# Changes to a nanobody against a PepSY domain-containing protein

The target was a PepSY domain-containing protein from Chloroflexota.

Target sequence: MSDEIKTAEKATVIAHSFIKKYRSFARPVKAIREDDAWLVDIDVGPLAAKIAKVKIDAKTGDILEYTIPA

Starting nanobody: EVQLVESGGGVVQPGGSLRLSCAASGSTISNNYLYWYRQAAGIERELIATIDHDGDTYYVDSVKGRFTISRDNSENTMYLQMNSLRAEDTGLYYCAAVGFRGGYALDYWGQGTLVTVSS

The two are predicted to dock like this:
Amino acid sequence: MSDEIKTAEKATVIAHSFIKKYRSFARPVKAIREDDAWLVDIDVGPLAAKIAKVKIDAKTGDILEYTIPA
Amino acid sequence: EVQLVESGGGVVQPGGSLRLSCAASGSTISNNYLYWYRQAAGIERELIATIDHDGDTYYVDSVKGRFTISRDNSENTMYLQMNSLRAEDTGLYYCAAVGFRGGYALDYWGQGTLVTVSS
Repeated sequence: MSDEIKTAEKATVIAHSFIKKYRSFARPVKAIREDDAWLVDIDVGPLAAKIAKVKIDAKTGDILEYTIPA
Repeated sequence: EVQLVESGGGVVQPGGSLRLSCAASGSTISNNYLYWYRQAAGIERELIATIDHDGDTYYVDSVKGRFTISRDNSENTMYLQMNSLRAEDTGLYYCAAVGFRGGYALDYWGQGTLVTVSS
């Protein structure tokens, strides 16, 4: 079945897998659907919270944009 | 919805080993992000180890090389193998899992299992 990304869980898996390429620690915080995109926040700082943000195309799963804090 | 129960805590001498278990019910853990935290008296709860749905792990420096997180999806259980235990490892050990409600991550916590490392 050809699948749009329909759940926060699936969007989080995609975002988390992407963030792992850059950071060893990655803990999901939230995933919100906005139109045809998922906006996913991932905590990447094990000591103090540092929030990476990932925007995912809900139809394709492609990473549209992201920021990872220093 | 996930319910978590820790077990395996106890009293050990420095240099000893313990294996903690975190049994999950109400949902499978195969798609979850799983964590071990610990809390010593008077201190905030601290992260010690994580395992993601792909099996990738992370450890804080204070336990790296001594602790091993793992899971067995067929038993719906996560483990923490603790070796070369030290006095500073004493505390309540909690397992946690992440679920979602309304797009927000919710941590599900167990009640804790006590580990005491003393001579």

All structures and outcomes below were predicted by a model rather than measured, and real binding may differ.

Round 1. Y33H+D54W+Y58I, in CDR1 and CDR2 of the binder (numbered sequentially), was predicted to be deleterious. In the starting design, Y33 lay against target T12, H16 and P28, D54 grazed target S17, and Y58 covered target S24, F25 and P46. The variant could not be placed reliably on the target, and no single change could be blamed. The starting design remained the running best.

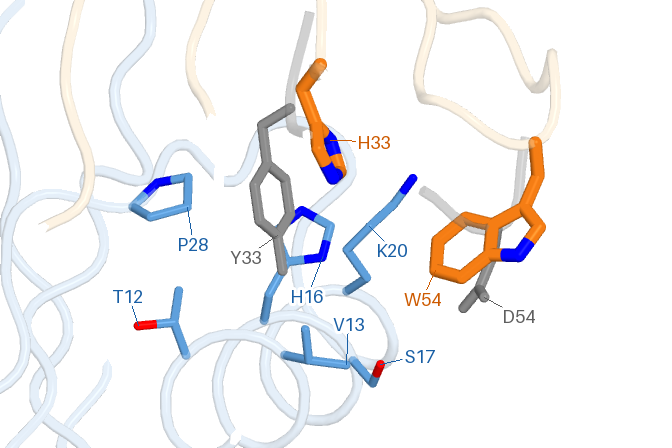
Binder changes Y33H+D54W near target T12, H16, S17 and P28, with old side chains in gray, new ones in orange and target residues in blue. Here and below, any dashes link polar atoms that lie close in one sampled model; the text follows the consensus of the predictions, so the two can differ.

Round 2. Y33N+Y35L+D107F was disfavored by the calculation. Besides shrinking Y33, it altered two partners of target R27: binder Y35, which rested against the arginine, and binder D107 in CDR3, which formed a salt bridge with it. Phenylalanine cannot pair with a charge as aspartate does, but no dependable complex emerged to show which loss mattered.

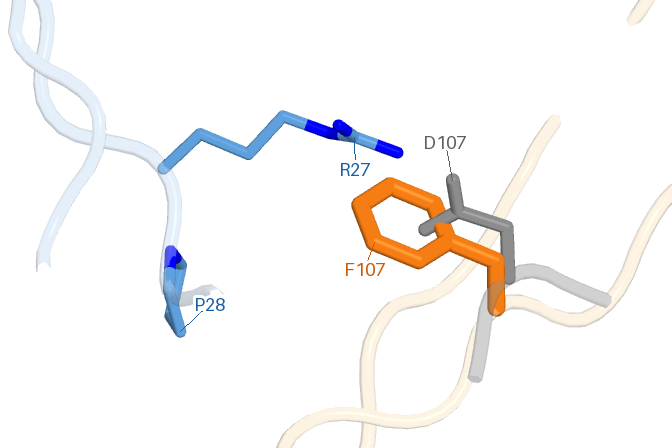
D107F beside target R27 and P28, with the variant overlaid on the earlier design's pose.

Round 3. H53N+Y58F+Y104T was predicted to be neutral and was not kept. Binder F58 retained the contacts with target S24, F25 and P46, suggesting that the tyrosine hydroxyl was dispensable. N53 only brushed target V13, where histidine had packed, and T104 in CDR3 traded packing against target K30 for a faint contact with target A31.

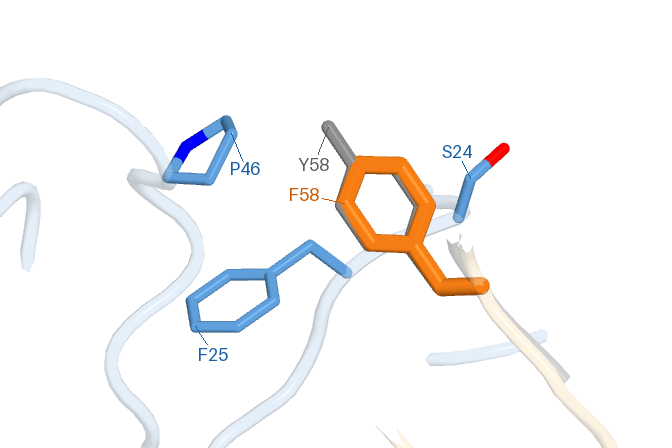
Y58F with target S24, F25 and P46.

Round 4. Y58S made the binder more likely to bind, by the model, and gave a new running best. Serine kept only target F25 of the tyrosine's partners, but contacts appeared elsewhere. Binder N32 hydrogen-bonded to target E9, framework E46 met target L47, and the binder's own L47 formed a backbone hydrogen bond with target P46. Removing the ring may have let the framework approach that target loop.

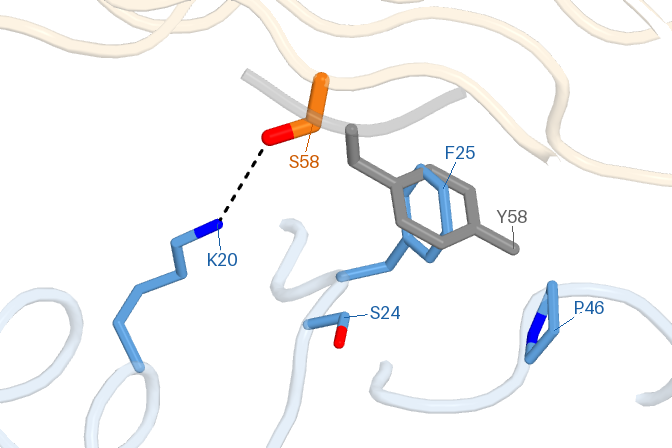
Y58S with target K20, S24, F25 and P46.

Round 5. F100I, in CDR3, was predicted to be strongly deleterious and was dropped. The phenylalanine had lain against A8, E9 and T12 on the target helix, and with isoleucine the model found no convincing placement. In this background, the smaller, branched side chain may have been too little to anchor the loop.

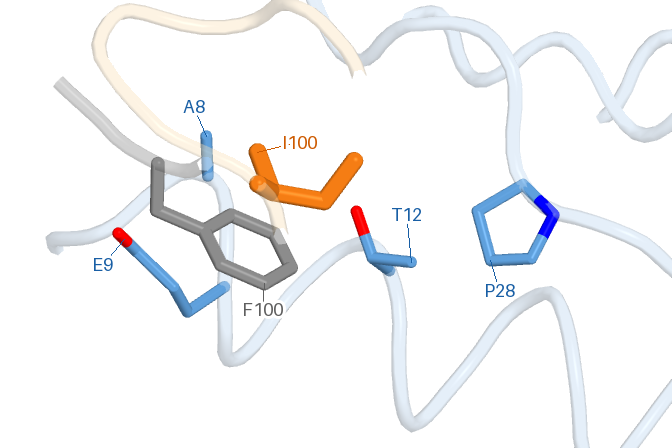
F100I with target A8, E9, T12 and P28.

Round 6. N31S+D52F+F100I was strongly favored, and all three changes entered the running best. In CDR2, F52 kept the aspartate's contact with target H16 and added target K20. I100 occupied the same helical patch as F100, while position 31 in CDR1 had no consistent contact before or after. The binder shifted, giving up the contacts gained in round 4. Its Y35 now met target A26 and hydrogen-bonded to that residue's backbone, and its D54 formed a salt bridge with target K20. A change disfavored alone could thus be accommodated in a different setting.

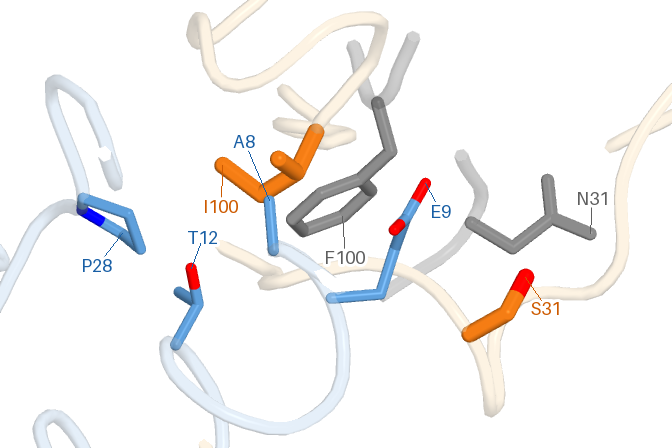
N31S+F100I with target A8, E9, T12 and P28.

Round 7. Y33V left the binder far less likely to bind, by the model. The tyrosine had spanned T12 and H16 on the target helix and P28 on the target strand. Valine is hydrophobic but probably too short to bridge them, and the variant had no well-defined position on the target.

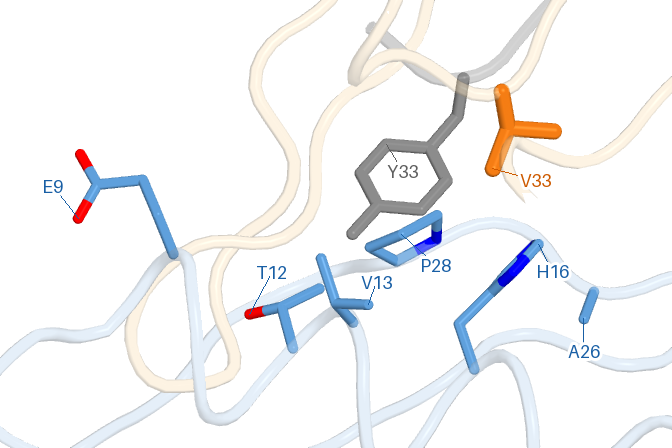
Y33V overlaid on the earlier design's pose, with target T12, V13, H16 and P28.

Round 8. F52D, a return to the starting residue, was strongly disfavored. The ring that had rested on target H16 and K20 was gone, and no reliable complex was predicted. This isolated F52 as important to the running best, plausibly because its flat face suits both a histidine ring and the hydrocarbon stem of a lysine.

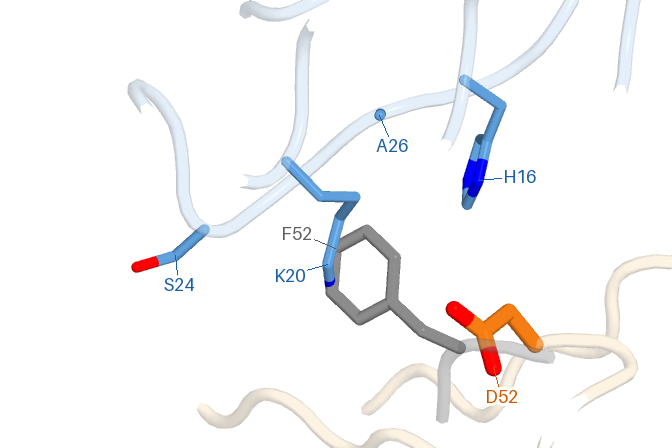
F52D with target H16, K20, S24 and A26.

Round 9. Y59F+A96L+G103L was predicted to be deleterious. Binder position 59 still only skimmed target F25. In CDR3, L96 pressed against target R27, which alanine had hardly reached, and L103 preserved the backbone hydrogen bond to target A31. Binder A105 gained contact with target P28, while Y104 lost target I32. These modest differences did not clearly explain the result.

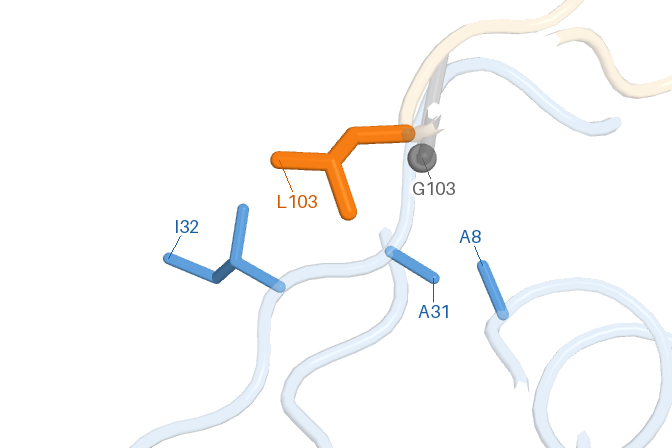
G103L with target A8, A31 and I32.

Round 10. Y35R was heavily disfavored by the calculation. The tyrosine had hydrogen-bonded to the backbone of target A26 and lain against A26 and R27. The variant could not be positioned with confidence. Arginine may have been costly both for removing the ring and for bringing a positive charge close to target R27.

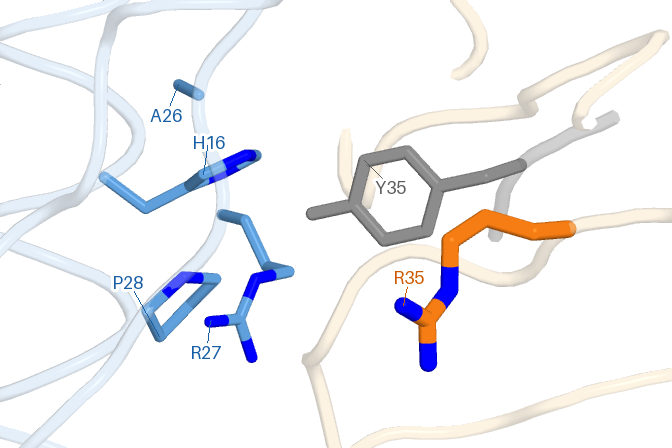
Y35R with target H16, A26, R27 and P28.

Round 11. With F52D+S58N+I100F, the model judged binding much less likely. D52 touched target H16 and formed a salt bridge with target K20, and F100 kept the isoleucine's partners. N58 retained a hydrogen bond that serine was by then making to the backbone of target S24, but lost the packing on S24 and F25. The framework contacts of round 4 returned, while binder Y35 lost target A26 and V98 lost target R27. The new salt bridge apparently did not make up for what was lost.

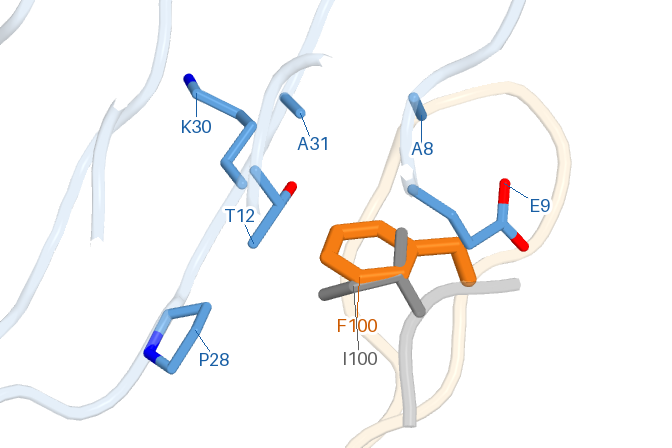
I100F with target A8, E9, T12 and K30.

Round 12. T28S+F52D+S58N was predicted to be highly deleterious. Binder T28 in CDR1 had no lasting target contact, whereas F52 had engaged target H16 and K20, and S58 target S24 and F25. No trustworthy arrangement was found. Given round 8, losing F52 could have sufficed, so little was learned about the other two changes.

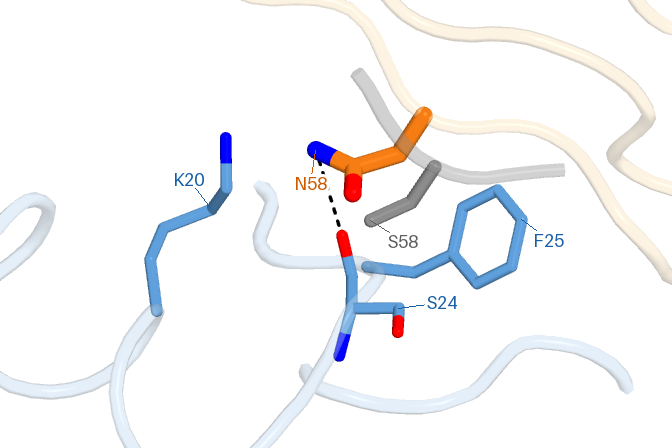
S58N with target K20, S24 and F25.

Round 13. Y35L+F52Y+Y59A was strongly disfavored. L35 lost hold of target A26 and R27. Y52 stayed on target H16 but left K20, and it hydrogen-bonded to the backbone of target A26, as Y35 had done. A59 remained at the fringe of target F25. Packing also disappeared between binder T50, S58 and I100 and target F25, S24 and A8, respectively. The shorter side chain at 35 or the added hydroxyl at 52 may have unsettled the fit, but the effects could not be separated.

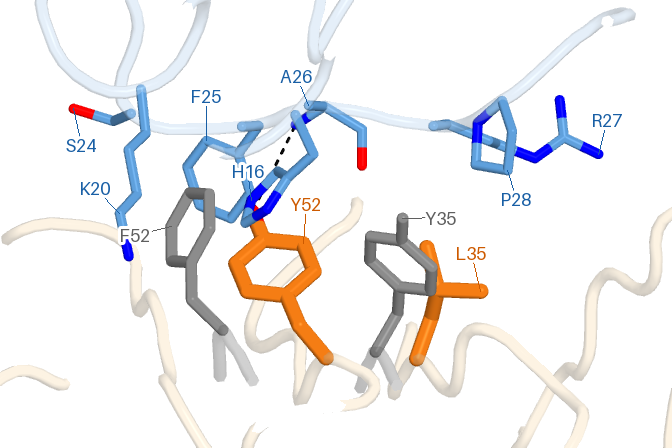
Y35L+F52Y with target H16, K20, A26 and R27.

Round 14. S58T+A105F+D107Y made binding far less likely in the model, which no longer settled on a complex. S58 had sat against target S24 and F25. In CDR3, A105 had packed against target V29 and paired with its backbone, and D107 had formed the salt bridge with target R27. Two large rings may have crowded this strand while removing the charge pair, though neither change was tested alone.

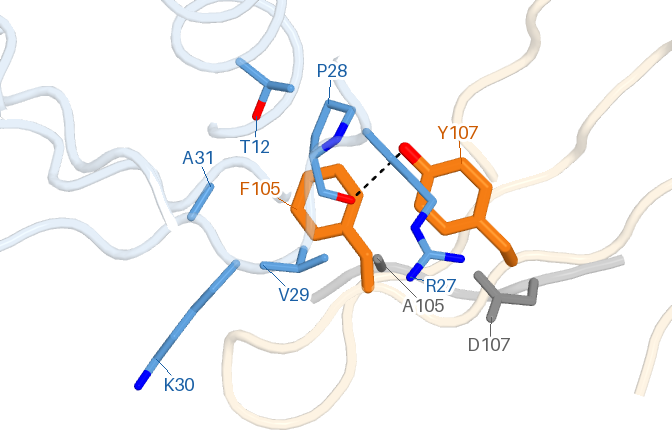
A105F+D107Y with target R27, P28, V29 and K30.

Round 15. I100Y was predicted to be strongly deleterious. Tyrosine kept target A8, E9 and T12, reached on to K30 and A31, and hydrogen-bonded to T12. Binder N32, Y33 and Y35 also gained interactions with target V13, H16 and F25, respectively. However, Y35 stopped packing against target A26, F52 left target K20, and S58 lost its hydrogen bond to target S24. The larger side chain may have improved its local fit at the expense of more valuable contacts.

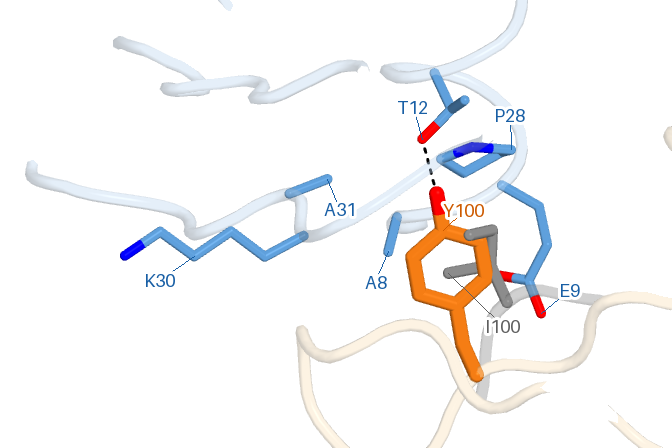
I100Y with target A8, E9, T12, K30 and A31.

Round 16. N32Y, in CDR1, was predicted to be beneficial and was carried into the running best. Neither the asparagine nor the tyrosine touched the target consistently, but binder H53 gained packing against target V13. The ring may have acted indirectly by steadying the neighbouring loops, although the contacts did not establish this.

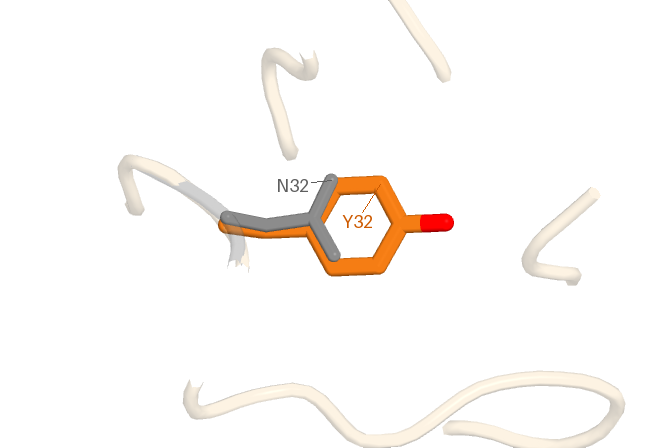
N32Y, with no target residue near enough to be drawn.

Round 17. For F52D+S58E+V98T, the predicted effect was highly deleterious, with no clear placement on the target. The changes removed the ring from target H16 and K20, put a longer, charged side chain where serine had bonded to target S24, and made CDR3 position 98 more polar where valine had leaned on target R27. Once again, F52D alone could have accounted for the result.

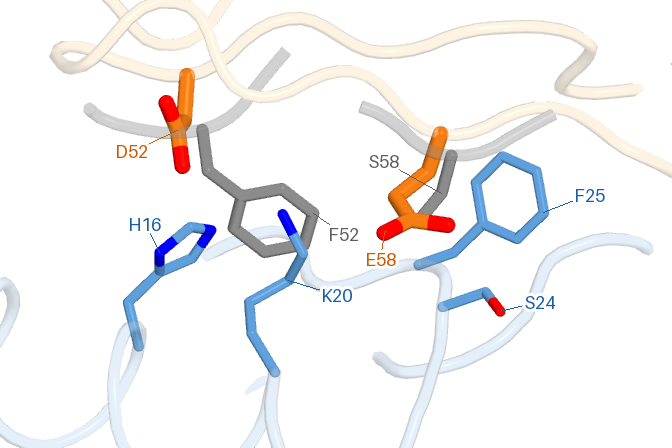
F52D+S58E with target H16, K20, S24 and F25.

Round 18. Y33T was strongly disfavored, leaving the running best unchanged. The tyrosine had contacted target T12, H16 and P28 and, in this design, hydrogen-bonded to the backbone of target V13. The variant yielded no dependable complex. Threonine also carries a hydroxyl, but like valine it probably lacked the reach and surface of the ring.

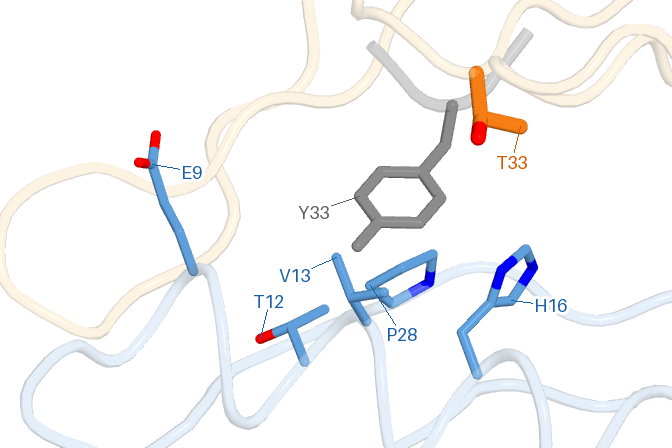
Y33T with target T12, V13, H16 and P28.

The overall best design came from round 16 and carried N31S+N32Y+D52F+Y58S+F100I. By the model, it was far more likely to bind than the start, and its interface was predicted with confidence.

Final nanobody: EVQLVESGGGVVQPGGSLRLSCAASGSTISSYYLYWYRQAAGIERELIATIFHDGDTSYVDSVKGRFTISRDNSENTMYLQMNSLRAEDTGLYYCAAVGIRGGYALDYWGQGTLVTVSS

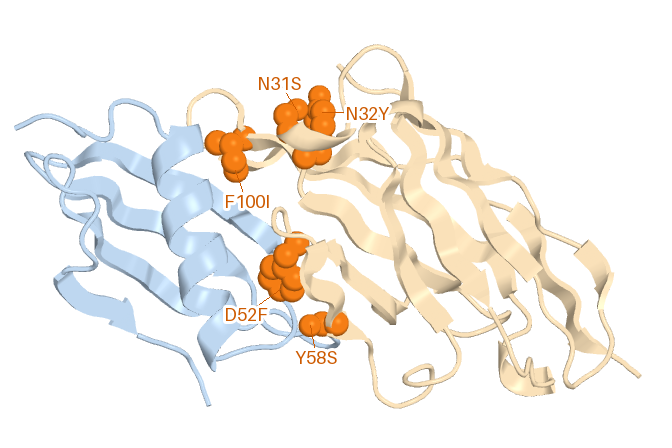
The whole final complex, with the target in pale blue, the binder in pale orange and side chains that differ from the start as orange spheres.

Against this target, the predictions favored three aromatic binder residues: Y33 between the target's helix and strand, Y35 at target A26 and R27, and F52 against target H16 and K20. Every variant that replaced one of them was disfavored. Around them, acidic side chains met the target's positive charges, with D54 and D56 at K20 and D107 at R27. G103 and A105 paired with the backbone of target A31 and V29, and enlarging either was disfavored, though only tested alongside other changes.

The calculation also preferred a small serine to tyrosine at binder position 58, and tyrosine to asparagine at 32, just outside the interface. Position 100 suited a hydrophobic side chain against target A8, E9 and T12, with isoleucine accepted only alongside F52. S31 had no demonstrated role of its own. The clearest things to avoid, by the model, were short side chains at 33, arginine at 35, a return to aspartate at 52, and tyrosine at 100, even though that tyrosine touched more of the target.